A tyrosine on a helix of the target lies amid the binding site, with mostly nonpolar helical residues around it and a short strand nearby. The target is a COP9 signalosome complex subunit 3 N-terminal helical repeats domain-containing protein, possibly a single domain of it, and the binder is a 71-residue minibinder. Nothing here was measured: all structures and effects on binding are model predictions.

Target sequence: MFAVISVCKRLKDQVMQLQLPIQGVAPLRTAVRKLQSSSEHLTSLHSDFLLLCLLSKCYKTGLSILEEDIYEVDQPKELFLYCYYGGMINIGLKRFRKALEFLHNVVTAPMTNLNAIAIEAYKKYILVSLIHNGQRIF

Starting binder: MKIYIKAADLAELQVDKFIEKIKKGEKVDPEDILAEVVRELAGGSEKVVLYKNPDNPDERIIEYPSLDDLN

Predicted structure:
Amino acid sequence: MFAVISVCKRLKDQVMQLQLPIQGVAPLRTAVRKLQSSSEHLTSLHSDFLLLCLLSKCYKTGLSILEEDIYEVDQPKELFLYCYYGGMINIGLKRFRKALEFLHNVVTAPMTNLNAIAIEAYKKYILVSLIHNGQRIF
Amino acid sequence: MKIYIKAADLAELQVDKFIEKIKKGEKVDPEDILAEVVRELAGGSEKVVLYKNPDNPDERIIEYPSLDDLN
Repeated sequence: MFAVISVCKRLKDQVMQLQLPIQGVAPLRTAVRKLQSSSEHLTSLHSDFLLLCLLSKCYKTGLSILEEDIYEVDQPKELFLYCYYGGMINIGLKRFRKALEFLHNVVTAPMTNLNAIAIEAYKKYILVSLIHNGQRIF
Repeated sequence: MKIYIKAADLAELQVDKFIEKIKKGEKVDPEDILAEVVRELAGGSEKVVLYKNPDNPDERIIEYPSLDDLN
């Protein structure tokens, strides 16, 4: 068995440490595609790939994975991060309706402990909602 | 009645309520949180309207009927 996941996570750490996240985008995209059993399978490398896309501002590259319907998830934590990074990428593309969908999934996810990512997701949800929704009546 | 509030301050109130609900183990619904904050600022009024201040993009306006609108 290949330790592809471990190698790719080390590569991500290295390119971030060197402040060159763009250098990791292509290798991680290839690894994700090879590890997926289907295009609807969320691997443990998806969040790492999307993070590098986000940091590199390669939003359209990240979008190619985000346009798939996910039906199989190995770890619930990965779905949480996928939704967070997916929301942020869609904000970068000014696709606010899609961004709200992804961020809503982060904010409403069951959690037992306060989470800094959930707080940041909610702050972004608030901002995007004001941009997208305009007037609100209660 | 109109309340003028900075968007950042309104967001901070929402975040505070979000954190409170997480610590209490309560269900989180971002639309319910916004409604709770806005109604609390409006003194519990119903039919509260929230919208952007057209003259100041950093402000939001919370508009609600006065209980004693005699005029």

Residues numbered above 100, including that tyrosine, Y122, belong to the target, and all lower numbers refer to the binder. The binder's first helix lies against Y122 and its neighbors, its second helix runs from there to F138, and its second strand pairs with the target's strand through backbone hydrogen bonds. Each step modifies the working design, the best one so far, which is initially the starting binder.

Step 1 is I22V, in the first helix, where isoleucine contacts target M111 and L114. With I22V in place, the binder is predicted to match the working design, which is retained. Valine reaches the same loop residues, and V15 adds a contact with Y122. The extra carbon of isoleucine appears dispensable.

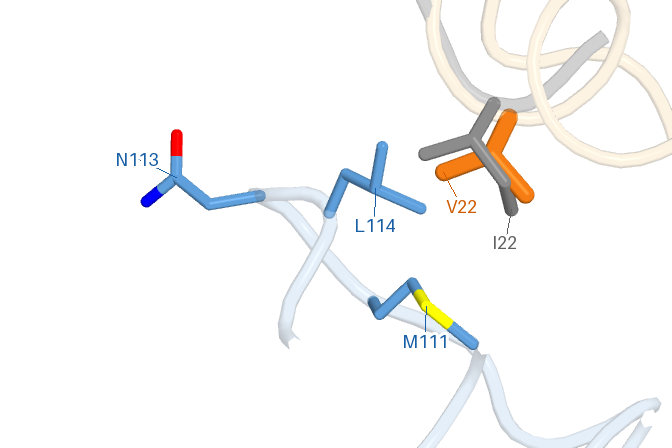
I22V beside target M111, N113 and L114, with the old side chain in gray, the new one in orange and target residues in blue. Dashes in these pictures mark polar contacts in a single prediction; the discussion ignores those that don't recur across predictions.

Step 2 is I22F+I33W. I22 faces M111 and L114, while I33, in the second helix, rests against Y122. The pair is predicted to hinder binding severely and is dropped. The model cannot place this variant reliably. Both replacements add a bulky ring, so crowding is plausible, although either could be responsible.

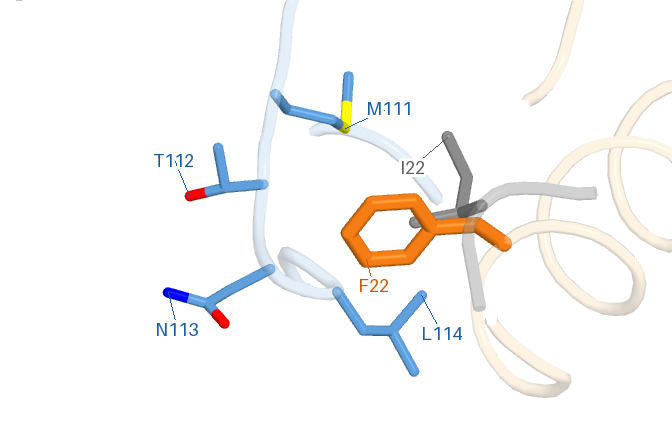
I22F near target M111 and L114, with the variant overlaid on the earlier design's pose.

Step 3 is F18D+Y51M. F18, in the first helix, covers A118, I119 and Y122, and Y51, in the second strand, touches Q135. Compared with the working design, this variant shows a large loss of predicted affinity and is discarded. Its position on the target is uncertain. A charged aspartate probably suits the nonpolar patch poorly, but Y51M may contribute.

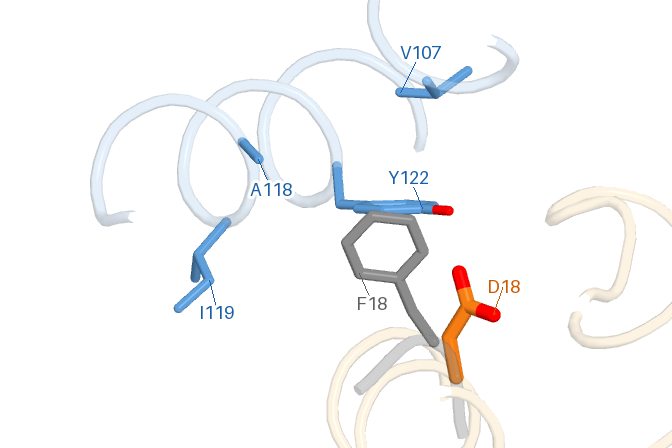
F18D with target V107, A118, I119 and Y122.

Step 4 is V38F+V49A. V38, in the second helix, meets F138, and V49, in the second strand, lies against Q135 and I137. The resulting binder is predicted to underperform the working design and is not kept. F38 still meets F138, but A49 only grazes the target strand. Q14 gains a hydrogen bond to Y122, while P30 loses Y122 and both R39 and L50 lose F138. The larger ring may displace its neighbors, or alanine may leave the strand poorly covered.

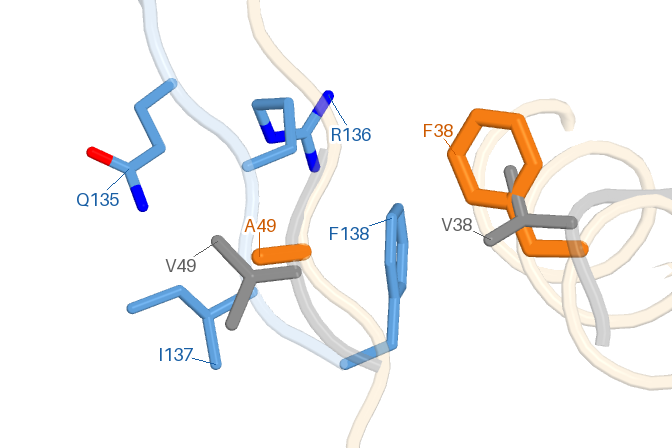
V38F and V49A along target Q135, R136, I137 and F138.

Step 5 is A11R+F18L, both in the first helix. A11 touches I126, and F18 sits over A118, I119 and Y122. The modelled effect is to hinder binding strongly, and the pair is rejected. No dependable binding geometry emerges. Arginine brings a long, charged side chain to a nonpolar contact, and leucine lacks the broad face of phenylalanine; either might be costly.

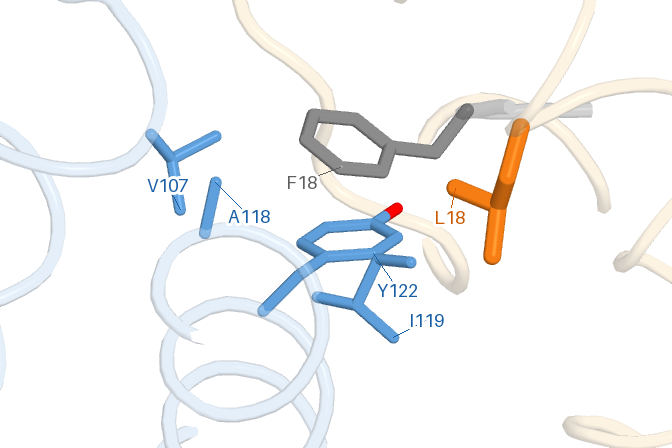
F18L among target V107, A118, I119 and Y122, with the variant superimposed on the earlier design's pose.

Step 6 is A11M+I22V+K52V. A11 contacts I126, I22 contacts M111 and L114, and K52, in the second strand, only brushes L130 and I131. This variant shows a gain in predicted affinity and becomes the working design. M11 spans K123, I126 and L127, V22 keeps its loop contacts, and V52 settles against L130. V15 gains Y122, while R39 and L50 lose F138. Since I22V alone made no appreciable difference, the benefit probably comes from added nonpolar contact at position 11, position 52 or both.

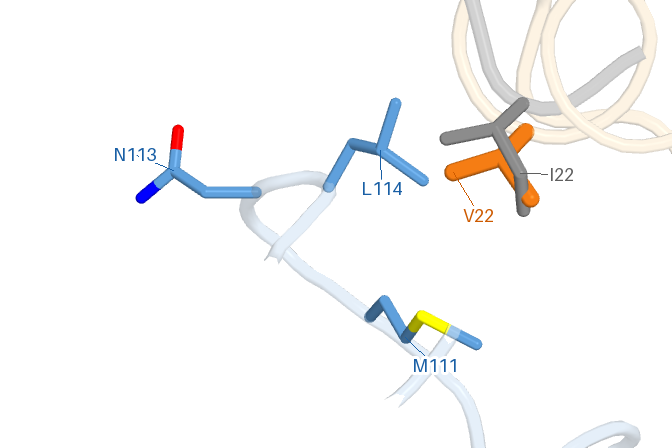
I22V next to target M111, N113 and L114.

Step 7 is I19V+V28A+Y51M. I19, in the first helix, contacts L114 and I119; V28, in a loop, skims V107 and T108; and Y51 touches Q135. With these in place, the binder is expected to underperform the working design, which stands. V19 loses I119, A28 keeps only a faint contact with V107, and M51 scarcely reaches Q135, although L50 recovers F138. All three side chains shrink, suggesting a cumulative loss of buried surface.

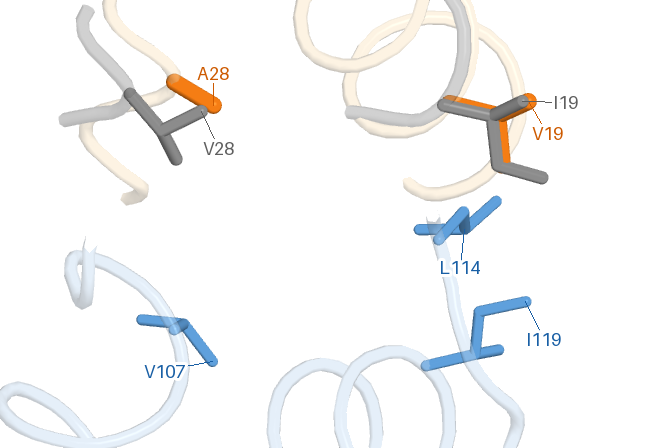
I19V and V28A with target V107, L114 and I119.

Step 8 is P30V, at the start of the second helix, where proline nestles among H104, V107, Y122 and Y125. This replacement is predicted to hinder binding and is not adopted. Valine keeps the tyrosines but loses H104 and V107. In addition, V15 loses Y122 and E31 loses its hydrogen bond to Y125. The compact proline ring likely both fits this recess and sets the geometry of the helix start.

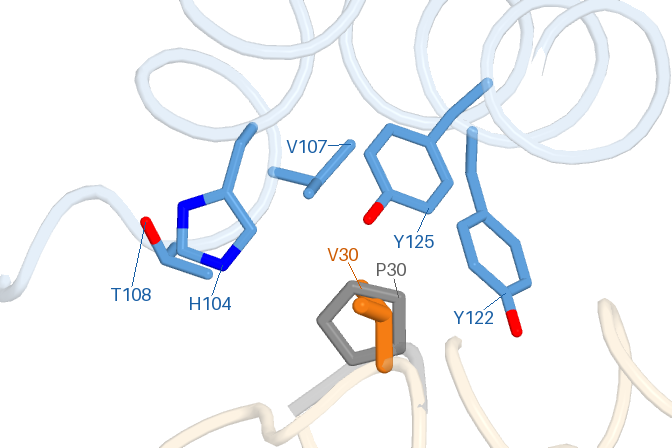
P30V surrounded by target H104, V107, T108, Y122 and Y125.

Step 9 is V15K, in the first helix, where valine lies against Y122 and K123. Relative to the working design, the variant shows a large loss of computed affinity and is set aside. K15 contacts I119 instead, F18 loses V107 and I19 loses I119, and renewed contacts of R39 and L50 with F138 do not compensate. Lysine probably disturbs the close fit of the helix, and its charge may be repelled by target K123.

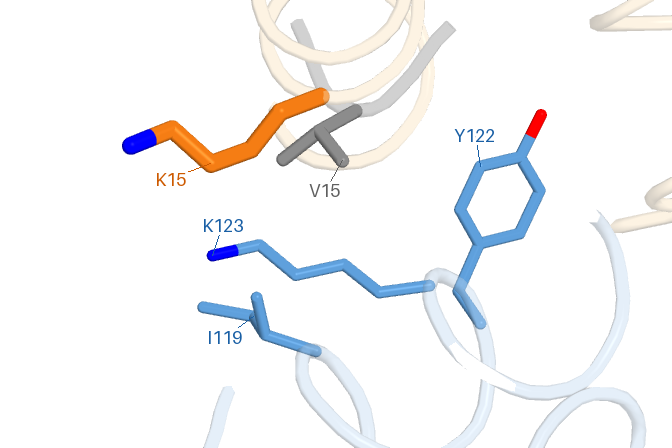
V15K near target I119, Y122 and K123.

Step 10 is F18H+E31A. In the working design, F18 contacts V107, M111, A118, I119 and Y122, while E31, in the second helix, hydrogen-bonds to Y125 and forms a salt bridge with R136. The binder carrying both is predicted to fall far short of the working design and is dropped. Its placement is unresolved. Histidine is a smaller, more polar ring, and alanine can make neither bond of the glutamate, so both changes are plausible causes.

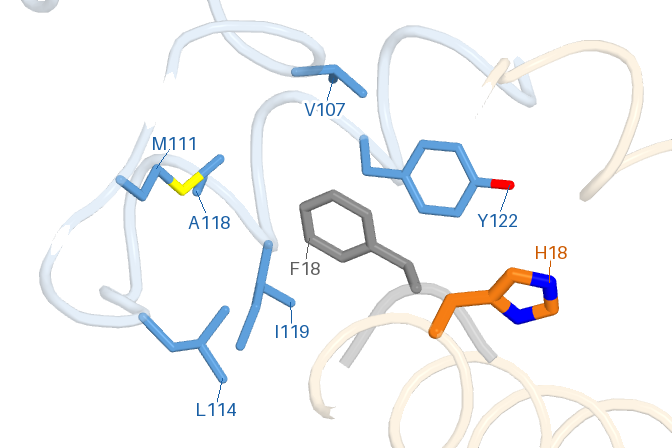
F18H with target V107, M111, A118, I119 and Y122, the variant being laid over the earlier design's pose.

Step 11 is F18N+L34T+A35K. F18 occupies the patch around Y122, and L34 and A35, in the second helix, both contact F138. The combination is predicted to hinder binding greatly and is discarded. N18 retains only Y122. T34 and K35 still touch F138, but V38 no longer does, and V49 gains I137. Polar side chains now face two nonpolar areas, and the reduced coverage at position 18 is a likely part of the cost.

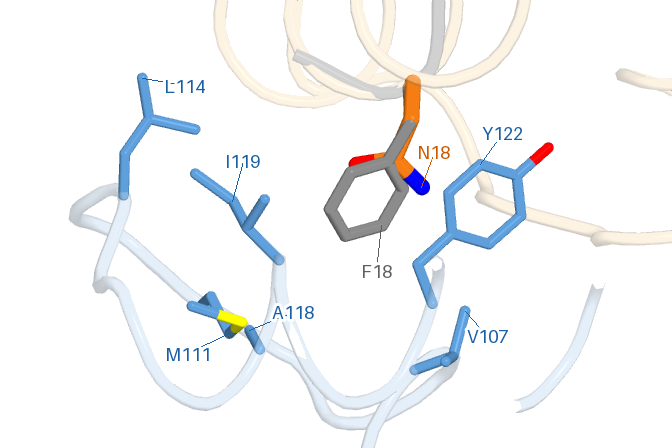
F18N facing target V107, M111, A118, I119 and Y122.

Step 12 is E31D+P65I. E31 bonds to Y125 and R136, whereas P65, in a loop, has no stable contact with the target. This variant shows a gain in modelled affinity and becomes the working design. D31 keeps the salt bridge with R136 but lacks the hydrogen bond to Y125, L34 gains R136, and I65 makes no lasting contact. These contacts do not clearly explain the gain, and neither replacement can be credited alone.

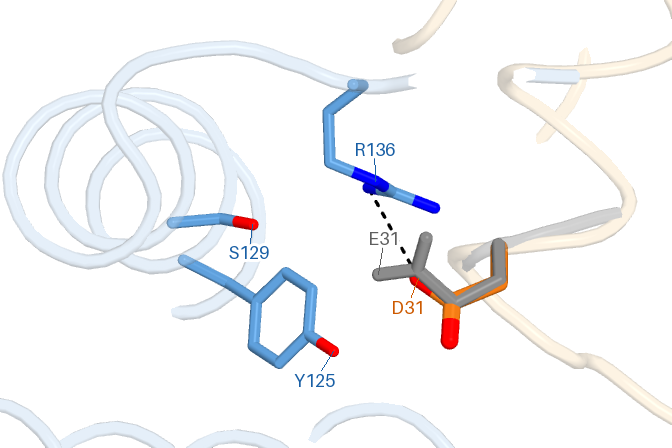
E31D beside target Y125, S129 and R136.

Step 13 is V28R+V38I+V49R. V28 lightly touches V107 and T108, V38 contacts F138, and V49 contacts Q135. With these replacements, the binder is predicted to underperform the working design by a wide margin and is rejected. The model finds no trustworthy arrangement of the complex. Arginines in place of small nonpolar residues may be hard to accommodate, especially with R49 near target R136, and isoleucine could crowd F138.

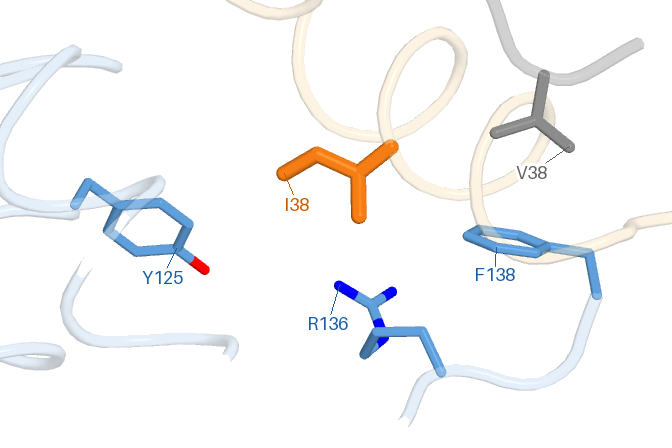
V38I near target Y125, R136 and F138, with the variant aligned to the earlier design's pose.

Step 14 is M11A+F18H+L34I. M11 contacts K123, I126 and L127; F18 contacts V107, A118, I119 and Y122; and L34 contacts R136 and F138. Together they are expected to hinder binding severely, and none is carried forward from this step. The variant cannot be positioned with confidence. Alanine gives up the reach of methionine and histidine again puts polar atoms on the nonpolar patch, but the individual effects cannot be separated.

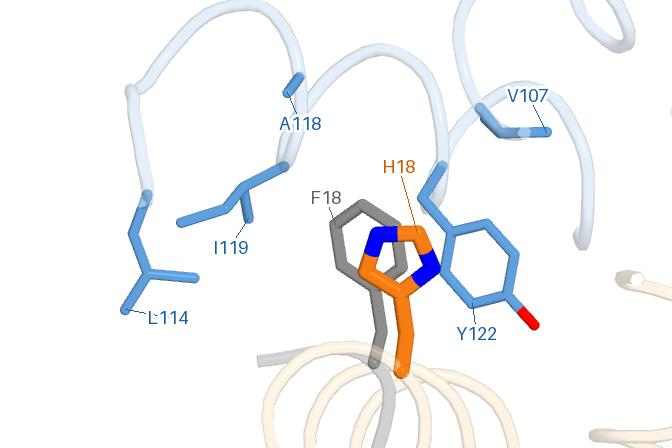
F18H with target V107, L114, A118, I119 and Y122.

Step 15 is F18L+D31A. F18 lies on the same patch, and D31 forms the salt bridge with R136. Against the working design, the variant shows a large loss of predicted affinity and is not kept. The binding mode is again uncertain. Alanine removes the charge partner of R136, and the recurrence of F18L in a poor variant suggests that nonpolar character alone may not suffice at position 18.

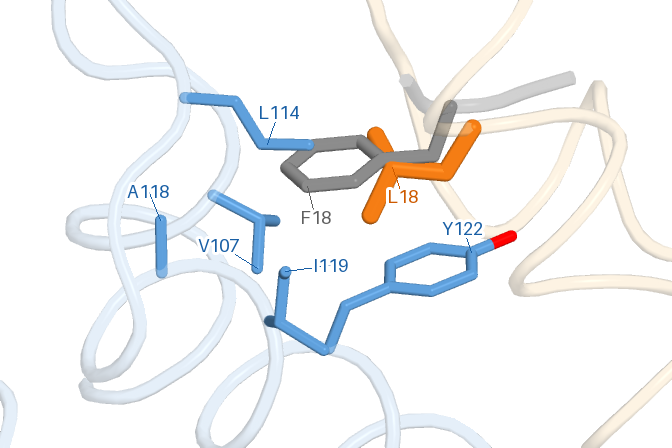
F18L with target V107, L114, A118, I119 and Y122.

Step 16 is L34I alone, at the second-helix position where leucine contacts R136 and F138. With L34I in place, the binder is predicted to outperform the working design and replaces it. I34 gives up R136 but reaches Y122, Y125 and I126 while keeping F138. D31 now lies against Y125 and hydrogen-bonds to it, V49 gains I137, and V15 loses Y122. Branching nearer the backbone apparently lets a side chain of equal size bridge the target's helix and strand. This also suggests that the loss in step 14 arose from the other replacements.

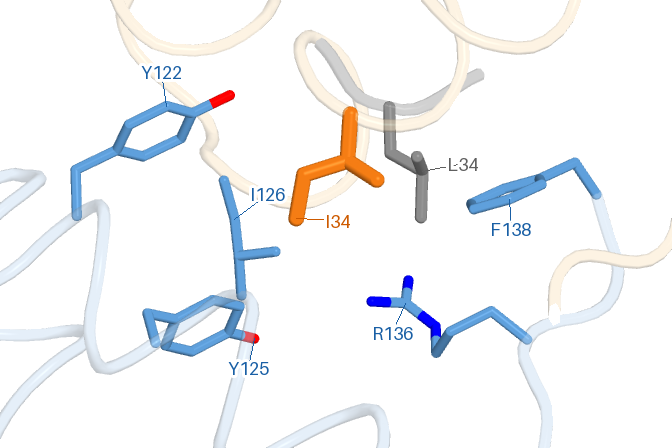
L34I among target Y122, Y125, I126, R136 and F138.

Step 17 is E12D, in the first helix, where glutamate has no persistent target contact. The replacement is predicted to be binding-neutral, and the working design is retained. Aspartate likewise stays clear of the target, and L50 loses its contact with F138. Shortening an acid outside the interface would be expected to matter little.

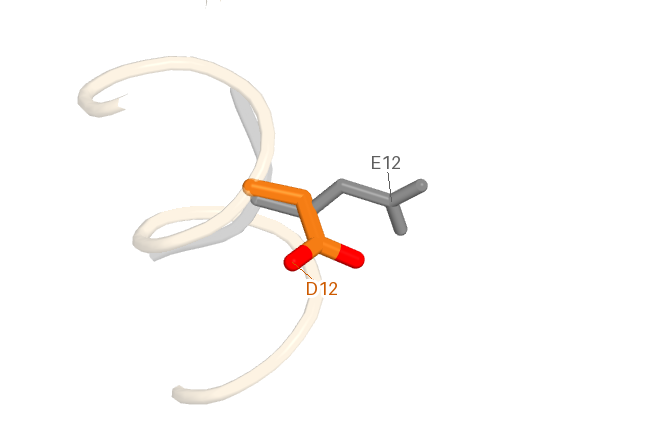
E12D, with no target residue close enough to be drawn.

The best design overall is that of step 16, carrying A11M+I22V+E31D+L34I+K52V+P65I. It is predicted to bind far better than the starting binder, and its interface is modelled with confidence.

Final binder: MKIYIKAADLMELQVDKFIEKVKKGEKVDPDDIIAEVVRELAGGSEKVVLYVNPDNPDERIIEYISLDDLN

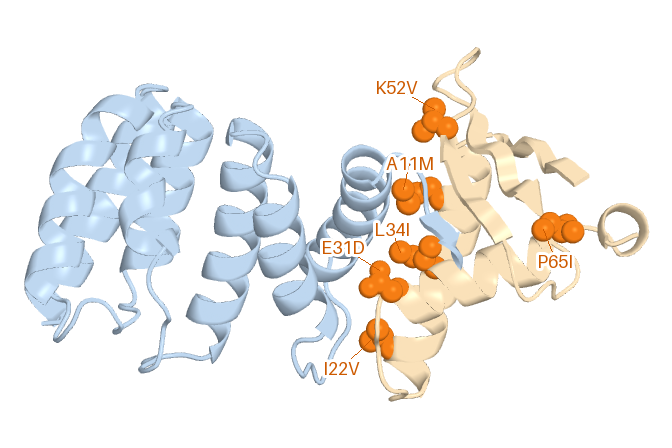
The final complex, with the target in pale blue, the binder in pale orange and side chains that differ from the start as orange spheres.

The predictions favor a closely fitted nonpolar surface around target Y122. On the first helix, this means phenylalanine at 18, valine at 15, isoleucine at 19 and valine or isoleucine at 22. Every variant lacking F18 fares far worse, although each carries other replacements too. Methionine at 11, reaching I126 and L127, and valine at 52, against L130, are favored jointly. On the second helix, the predictions favor proline at 30, an acid at 31 facing R136, and isoleucine at 34 between the target's tyrosines and F138. Backbone pairing of V48 and L50 with F138 and R136 completes the interface.

The predictions disfavor lysine at 15 and valine at 30, each tested alone. On the weaker evidence of combined replacements, they also argue against polar or charged groups at the nonpolar contacts, bulky rings at 22, 33 or 38, smaller side chains at 19, 28, 49 or 51, and removal of the acid at 31.